# Changing a minibinder against a RusA family endonuclease

The target is a bacterial RusA family crossover junction endodeoxyribonuclease.

Target sequence: MKLIQVDIRNYGDFNLEEVRIKFVVPGQPKAKQSPRWSGHHMYTAKETVNYETYAKEMFVISYPDFVPLEGPLAMTLTAWLMIPKSTSKKKAKLMVERIIRPDKKPDWVNISSAICDALERLAYKNDSQIVTAVFHKFYSHQPRLEIEITGAKI

Starting minibinder sequence: MSPREQAEVLKRAASNLGLKILQIIPAQYDENDNPFTEVVAIDKNGKKYETDLSPKEIEKIKEELKKQ

Computed backbone of the complex, before any changes:
Amino acid sequence: MKLIQVDIRNYGDFNLEEVRIKFVVPGQPKAKQSPRWSGHHMYTAKETVNYETYAKEMFVISYPDFVPLEGPLAMTLTAWLMIPKSTSKKKAKLMVERIIRPDKKPDWVNISSAICDALERLAYKNDSQIVTAVFHKFYSHQPRLEIEITGAKI
Amino acid sequence: MSPREQAEVLKRAASNLGLKILQIIPAQYDENDNPFTEVVAIDKNGKKYETDLSPKEIEKIKEELKKQ
């Protein structure tokens, strides 16, 4: 069984007590959409609800029975956006090599808002706990959102 | 195999080895765009184990579990 063959070197050399969340939401990262008006009330767009629900599912798969983290947190988001199919092979190579980076929608604020809402009461109580945030946006043939959360240590 | 199915296979395999899964992180990619799932498990003594498994390796594990 492959799992038996794992050599866990350096576990004693790292802070194994450090709080850490790491997981992936497959597919094109999506922005949180503004609430929509339907006459007399506001509502959340269906596409935003679907992405947030999927992100919650992926978190639960990775961390079943997780107790929400307390205290100040640091979050890193890496958004890998799909390379457009119309892209030349020369340009696509530069995108894969992270030389050409996405400078178009979806915006970092809106991607962050969607994932923060998705993780509320799952990874943490409230996103006000996020005191440090890092966002990266790259191109890839494998579109996905990568999320990492640690304690915000001094 | 879906991320949910991968998690189910790996939890069963770890249990058979006396290991508790701490995290399963599917849908990762290495520098050559090869997919992998990261697994971290712990034994009864608190020692942690980490491995990266390809989709083909997880399918092999599933087939081995059927032989039990």

Nothing here is measured in a lab: the structures are computed, and every effect is judged from those predictions.

Trial 1. Do the binder changes A27G and T51I together tend to improve or spoil predicted binding? Result: They seem to do neither, so the starting design remains the incumbent, the best so far. The binder's loop residue Ala27 rests against target Val24 and Pro26, and glycine gives up most of that contact. In binder strand 4, Thr51 lies against target Leu3, whereas isoleucine meets target Ile4 and Val6. The effects may cancel, or both may be small.

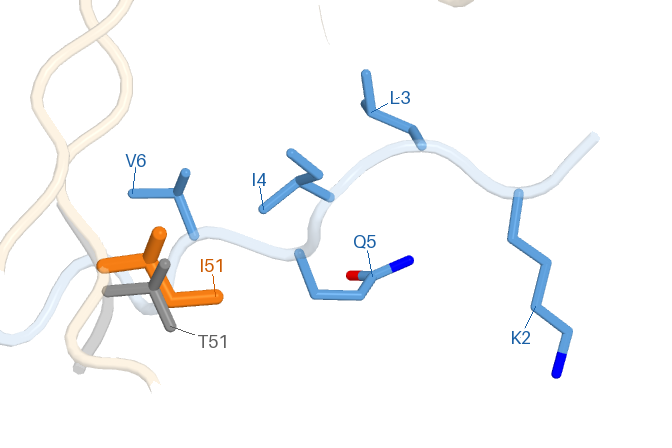
T51I beside target Leu3, Ile4 and Val6, with the old side chain gray, the new one orange and target residues blue. These views use one predicted model apiece and draw its polar contacts as dashes; some don't hold up in repeat predictions, and the text doesn't count them.

Trial 2. What does P26M do to predicted affinity? Result: It raises it, and this variant becomes the incumbent. The binder's loop residue Pro26 only grazes the target, while methionine settles against Met58 and Ile61 on a target helix. A longer, flexible nonpolar side chain probably covers this hydrophobic patch better. The gain comes despite a lost contact between the binder's own Ile61 and target Met1.

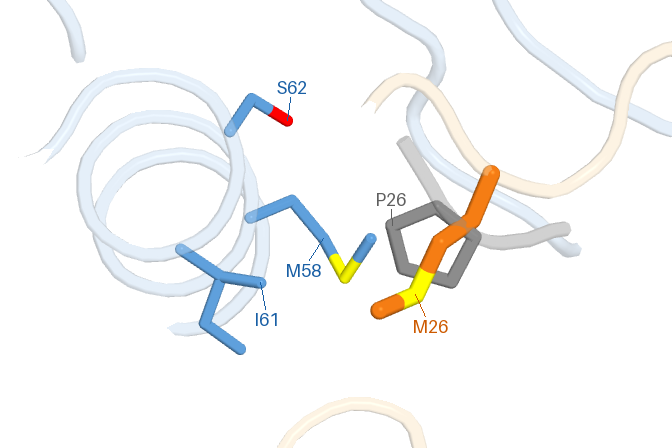
P26M with target Met58, Ile61 and Ser62.

Trial 3. Does the variant with A7V and T51S lose predicted affinity? Result: Yes, a great deal, and it is set aside. Ala7 in binder helix 1 lightly touches target Ile61, and binder Thr51 now only brushes target Val6 and Asp7. The variant cannot be placed reliably on the target. Valine may crowd the interface or suit the helix less well, but its effect cannot be separated from that of the serine.

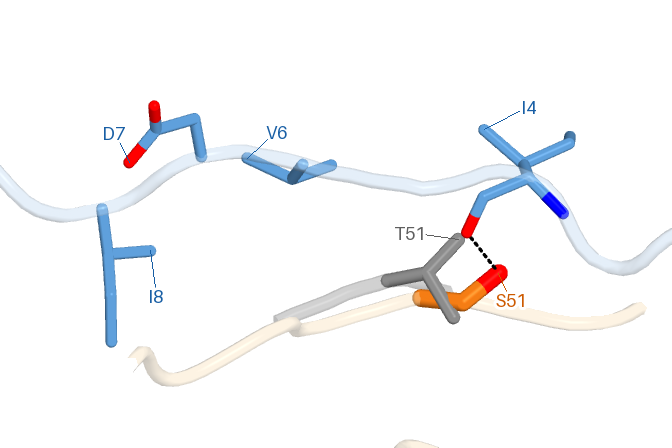
T51S with target Ile4, Val6, Asp7 and Ile8.

Trial 4. How does the E38D variant bind compared with the incumbent? Result: It is predicted to bind about equally well, and the incumbent stays. Glu38 in binder strand 3 forms a salt bridge with target Lys22 in the starting design, but in the incumbent it only skims that lysine and target Tyr11. The shorter aspartate makes no lasting contact, so there is apparently little to lose in this background.

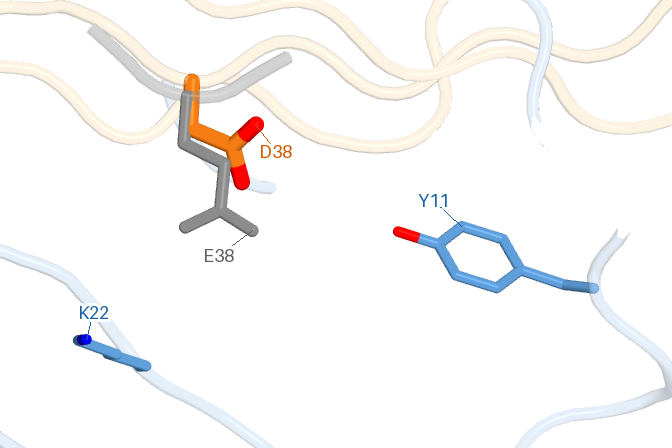
E38D with target Tyr11 and Lys22.

Trial 5. Does A27G alone tend to improve or spoil modelled binding? Result: It seems to do neither and is not kept. Removing the methyl group again loosens the binder loop's contact with target Val24 and Pro26. Elsewhere, binder Lys48 gains contact with target Leu16, and binder Glu50 with target Tyr11. These may compensate, or the methyl may simply contribute little.

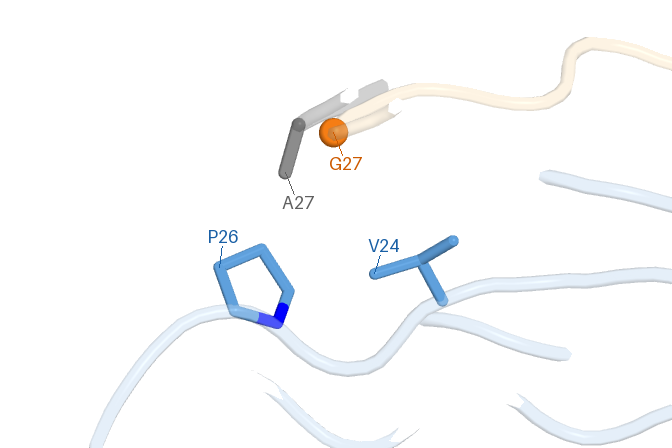
A27G with target Val24 and Pro26.

Trial 6. What do Y49H and K60N do to predicted affinity? Result: They leave it about where it is, and neither is carried forward. Binder positions 49, in strand 4, and 60, in helix 2, have no consistent contact with the target before or after. The binder shifts its placement, with no evident benefit or cost.

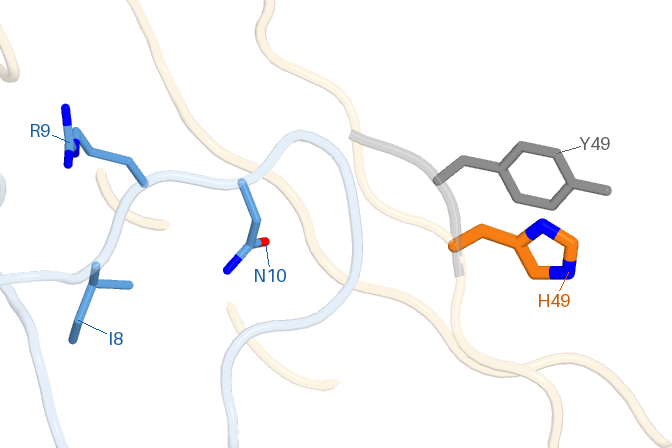
Y49H with target Ile8, Arg9 and Asn10.

Trial 7. Does the I25S variant lose predicted affinity? Result: Yes, the loss is large, and Ile25 stays. This residue in binder strand 1 lies against target Lys22 and Phe23. Serine instead hydrogen bonds to the backbone of that lysine, and binder Gln23 loses its hydrogen bond to target Tyr63. The new polar bond seems a poor substitute for nonpolar bulk, even with binder Leu17 and Ile61 gaining contact with target Leu3 and Met1, respectively.

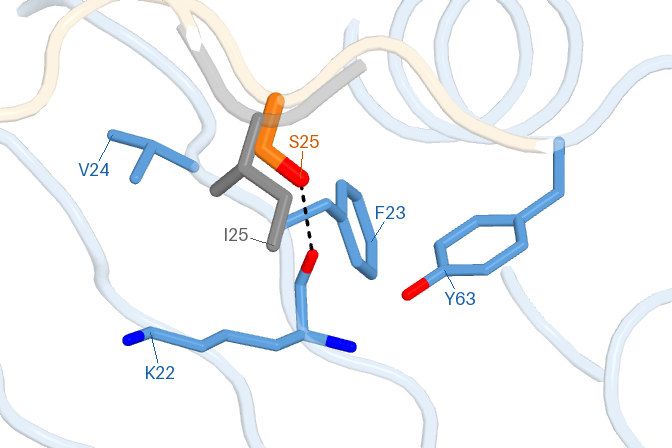
I25S with target Lys22, Phe23, Val24 and Tyr63.

Trial 8. How does the variant with L17I and M26S bind compared with the incumbent? Result: It is predicted to bind far more weakly and is dropped. Leu17 in binder helix 1 just reaches target Leu3, while binder Met26 covers target Met58 and Ile61. No dependable bound arrangement emerges for the variant. Losing the methionine's hydrophobic contact is a plausible cause, given trial 2, although L17I may contribute.

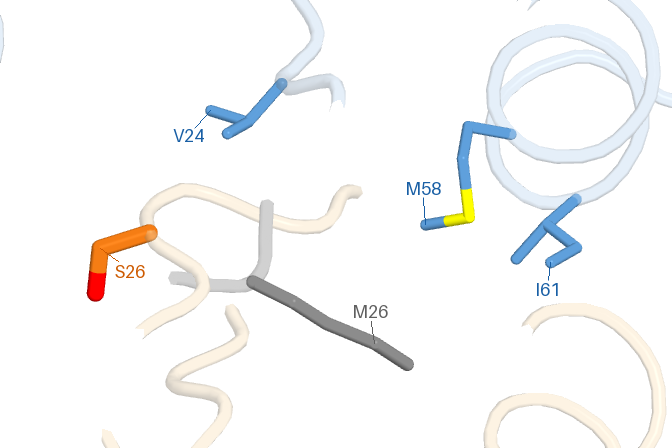
M26S with target Val24, Met58 and Ile61.

Trial 9. Does Y49L tend to improve or spoil predicted binding? Result: It seems to do neither, and the incumbent stands. Neither tyrosine nor leucine at this binder strand position engages the target steadily. Together with the histidine in trial 6, this suggests that the interface is fairly indifferent to the side chain here.

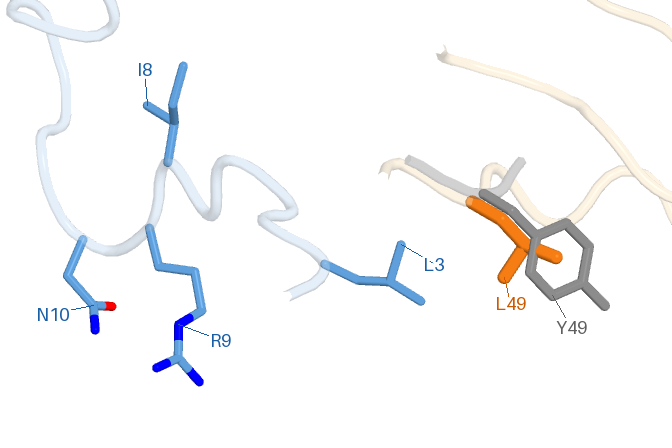
Y49L with target Leu3, Ile8, Arg9 and Asn10.

Trial 10. What does I25P do to predicted affinity? Result: It reduces it sharply, and the change is discarded. With proline replacing the isoleucine that meets target Lys22 and Phe23, the binder has no convincing position on the target. Proline lacks a backbone NH and fits poorly in strands, so it may distort binder strand 1 as well as remove the isoleucine's contacts.

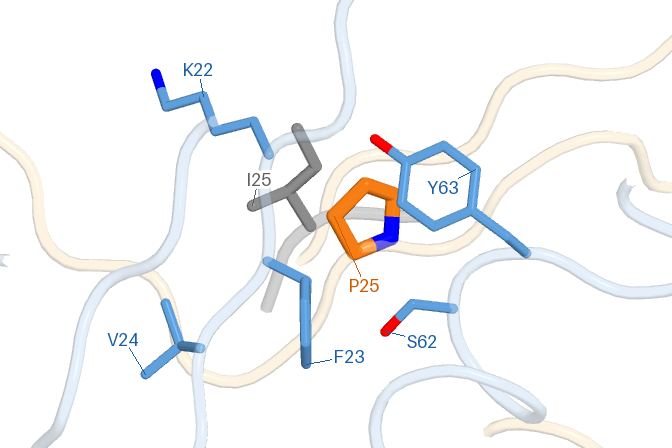
I25P with target Lys22, Phe23, Val24, Ser62 and Tyr63.

Trial 11. Does the variant with Q23E and T51I lose predicted affinity? Result: Yes, heavily, and the incumbent is retained. Gln23 in binder strand 1 leans on target Tyr63 and hydrogen bonds to it, while binder Thr51 makes only glancing contacts. The variant's placement is too uncertain to read. Since T51I is tolerated in trial 1, suspicion falls on the new negative charge at position 23, but the backgrounds differ and neither change is tested alone.

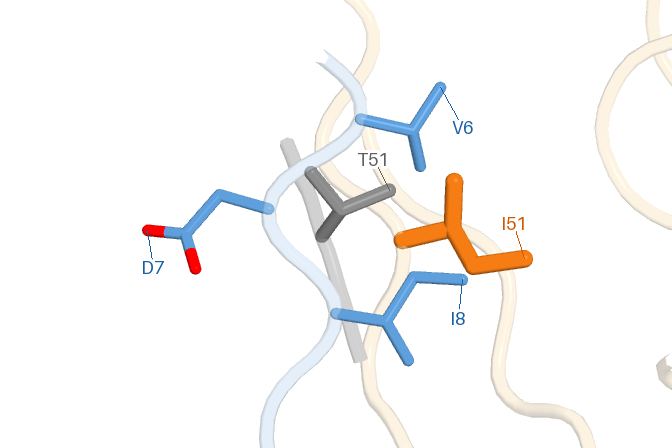
T51I with target Val6, Asp7 and Ile8, the variant being laid onto the earlier design's pose.

Trial 12. How does the E50Y variant bind compared with the incumbent? Result: Its modelled binding is much the same, and it is not adopted. Glu50 in binder strand 4 skirts target Asp7, Ile8, Arg9 and Tyr11. Tyrosine lies against that arginine, a common partner for aromatic rings, but the hydrogen bond from binder Gln23 to target Tyr63 disappears, perhaps offsetting any gain.

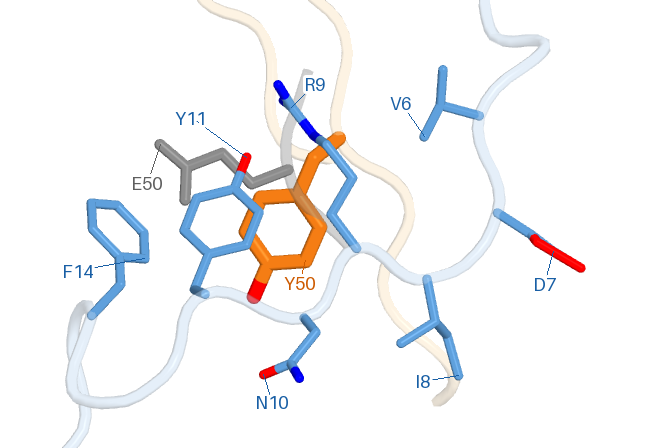
E50Y with target residues including Asp7, Ile8, Arg9 and Tyr11.

Trial 13. Do P3N and D33H tend to improve or spoil predicted binding? Result: They tend to spoil it and are left behind. In binder helix 1, both Pro3 and its replacement contact target Met58. In binder strand 3, Asp33 grazes target Gln142, and histidine adds only a faint touch on target Val96. Polar asparagine may suit methionine less well than proline does, but the contacts do not establish which change is responsible.

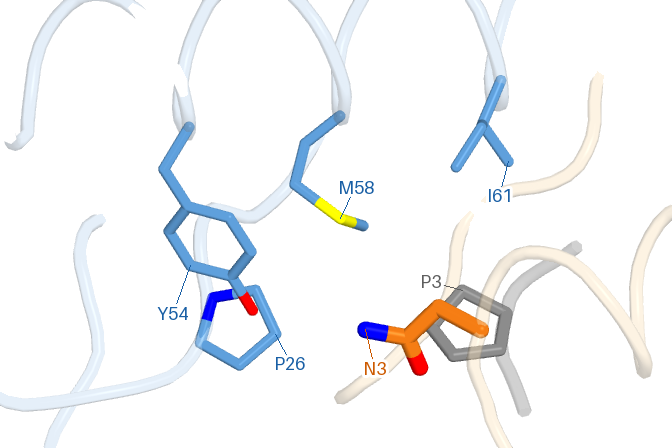
P3N with target Pro26, Tyr54, Met58 and Ile61.

Trial 14. What do R12K and A27S do to predicted affinity? Result: They raise it, and both join P26M in the incumbent. Position 12 in binder helix 1 has no steady target partner with either residue, and binder Ser27 sits against target Val24 and Pro26 just as alanine does. Elsewhere, the backbones of binder Lys48 and target Val6 form a hydrogen bond, and binder Ile61 regains target Met1. A subtle repositioning may explain the gain, which cannot be assigned to either change.

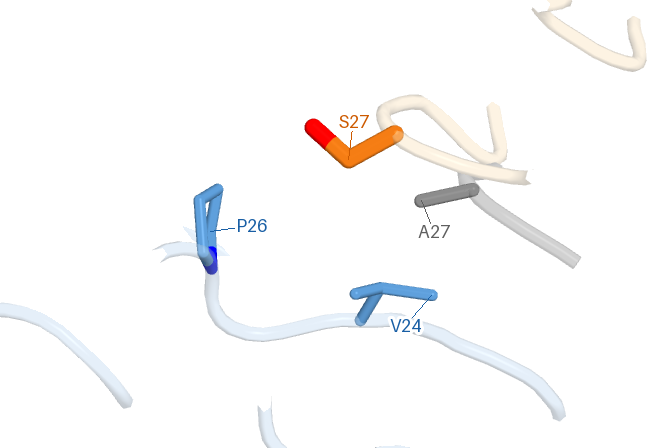
A27S with target Val24 and Pro26.

Trial 15. Does the variant with L22E and Q23R lose predicted affinity? Result: No, it gains affinity in the prediction and becomes the incumbent. In binder strand 1, position 22 stays in light contact with target Ser62, Tyr63 and Pro64. Binder Arg23 lies against that tyrosine without glutamine's hydrogen bond, and binder Val40 loses contact with target Tyr11. Arginine may pair well with the aromatic ring, and glutamate may suit a peripheral site better than leucine, but only the pair is tested.

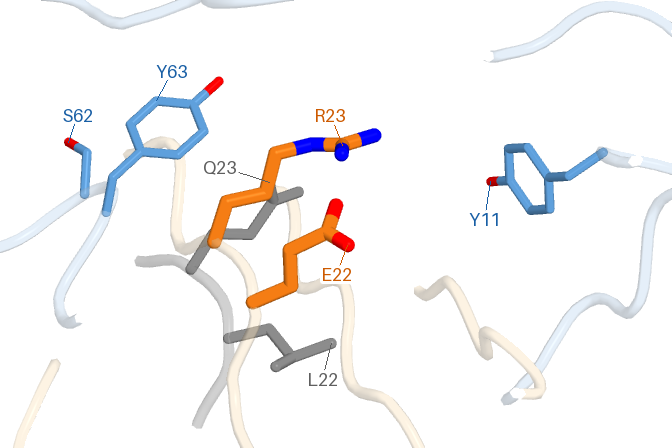
Q23R and L22E with target Tyr11, Ser62 and Tyr63.

Trial 16. How does the variant with I25V and E64P bind compared with the incumbent? Result: It is predicted to bind more weakly and is not kept. Binder Ile25 now contacts target Lys22, Phe23 and Tyr63, and the smaller valine no longer reaches the tyrosine. Binder position 64 has no regular target contact either way, but proline could disturb helix 2. Either change, or both, could account for the loss.

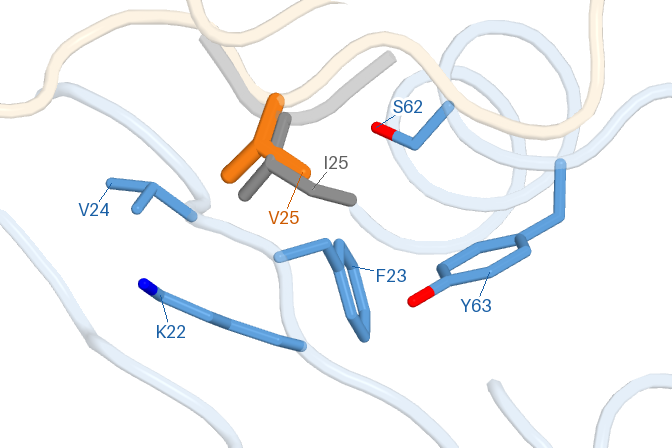
I25V with target Lys22, Phe23, Val24, Ser62 and Tyr63.

Trial 17. Do A13V and L19Y tend to improve or spoil modelled binding? Result: They tend to spoil it, so the incumbent stays. Neither position 13 in binder helix 1 nor position 19 in the following loop holds a steady target contact, before or after. The contacts therefore leave the loss unexplained, though larger side chains might strain the binder's own fold.

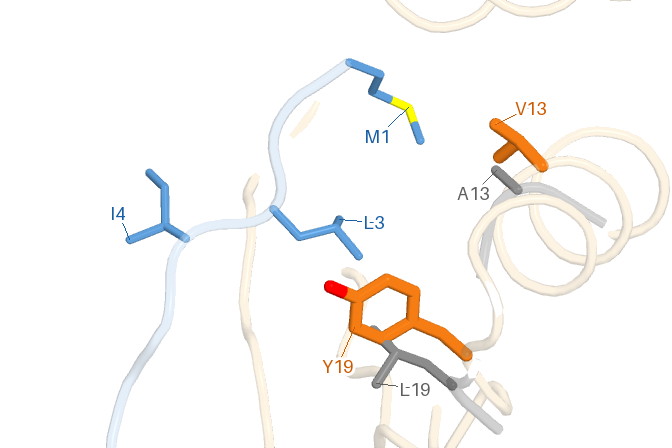
L19Y and A13V with target Met1, Leu3 and Ile4.

Trial 18. Does the variant with A13S and K48V lose predicted affinity? Result: Yes, by a wide margin, and both changes are dropped. Neither binder Ala13 nor Lys48, in binder strand 4, consistently touches the target in the incumbent, yet the variant has no trustworthy docked arrangement. Direct contacts offer no explanation, and the two changes cannot be separated.

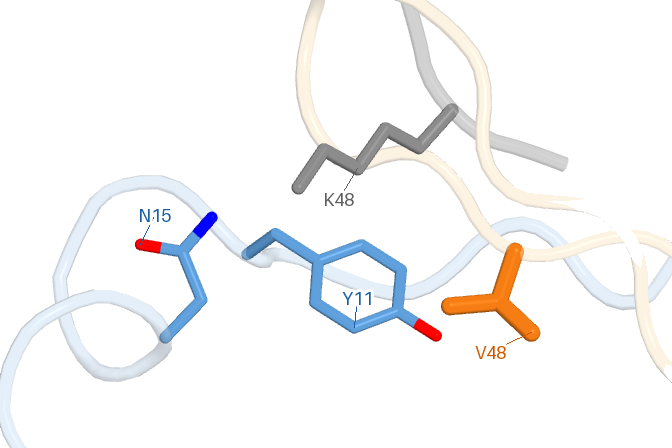
K48V with target Tyr11 and Asn15, the variant being laid onto the earlier design's pose.

The best design overall is the incumbent from trial 15, carrying R12K, L22E, Q23R, P26M and A27S. It is predicted to bind far better than the starting design, and its interface is modelled with confidence.

Final sequence: MSPREQAEVLKKAASNLGLKIERIIMSQYDENDNPFTEVVAIDKNGKKYETDLSPKEIEKIKEELKKQ

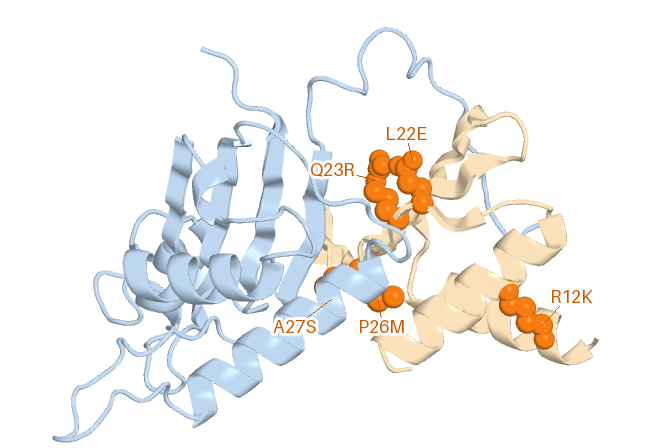
The whole final complex, with the target pale blue, the binder pale orange and the side chains that differ from the start as orange spheres.

The predictions favor a binder that engages this target mainly through strand 1 and the residues just after it. Binder Lys20 forms a salt bridge with target Asp65, binder Ile21 meets target Pro64, and the backbone of binder Ile24 hydrogen bonds to target Ser62. Binder position 25 does best with isoleucine, a bulky, nonpolar residue suited to strands, against target Lys22, Phe23 and Tyr63. Binder Arg23 against that tyrosine is favored together with Glu22. Around this core, binder Pro3 meets target Met58, binder Tyr29 lies against target Gln142 and Arg144, and binder Glu38 pairs with target Lys22.

In the binder loop, the predictions favor methionine at position 26, apparently for its reach toward target Met58 and Ile61, although that packing is not among the final model's main contacts. Small residues fit at position 27, with serine favored in combination with Lys12. The changes tried at binder positions 49 and 50 offer no predicted gain.

The clearest things to avoid are serine and proline at binder position 25. Serine at 26, glutamate at 23, valine at 25 and asparagine at 3 are also suspect, though each appears only in a pair. Positions without steady target contacts need care too, since both pairs that replace binder Ala13 weaken predicted binding.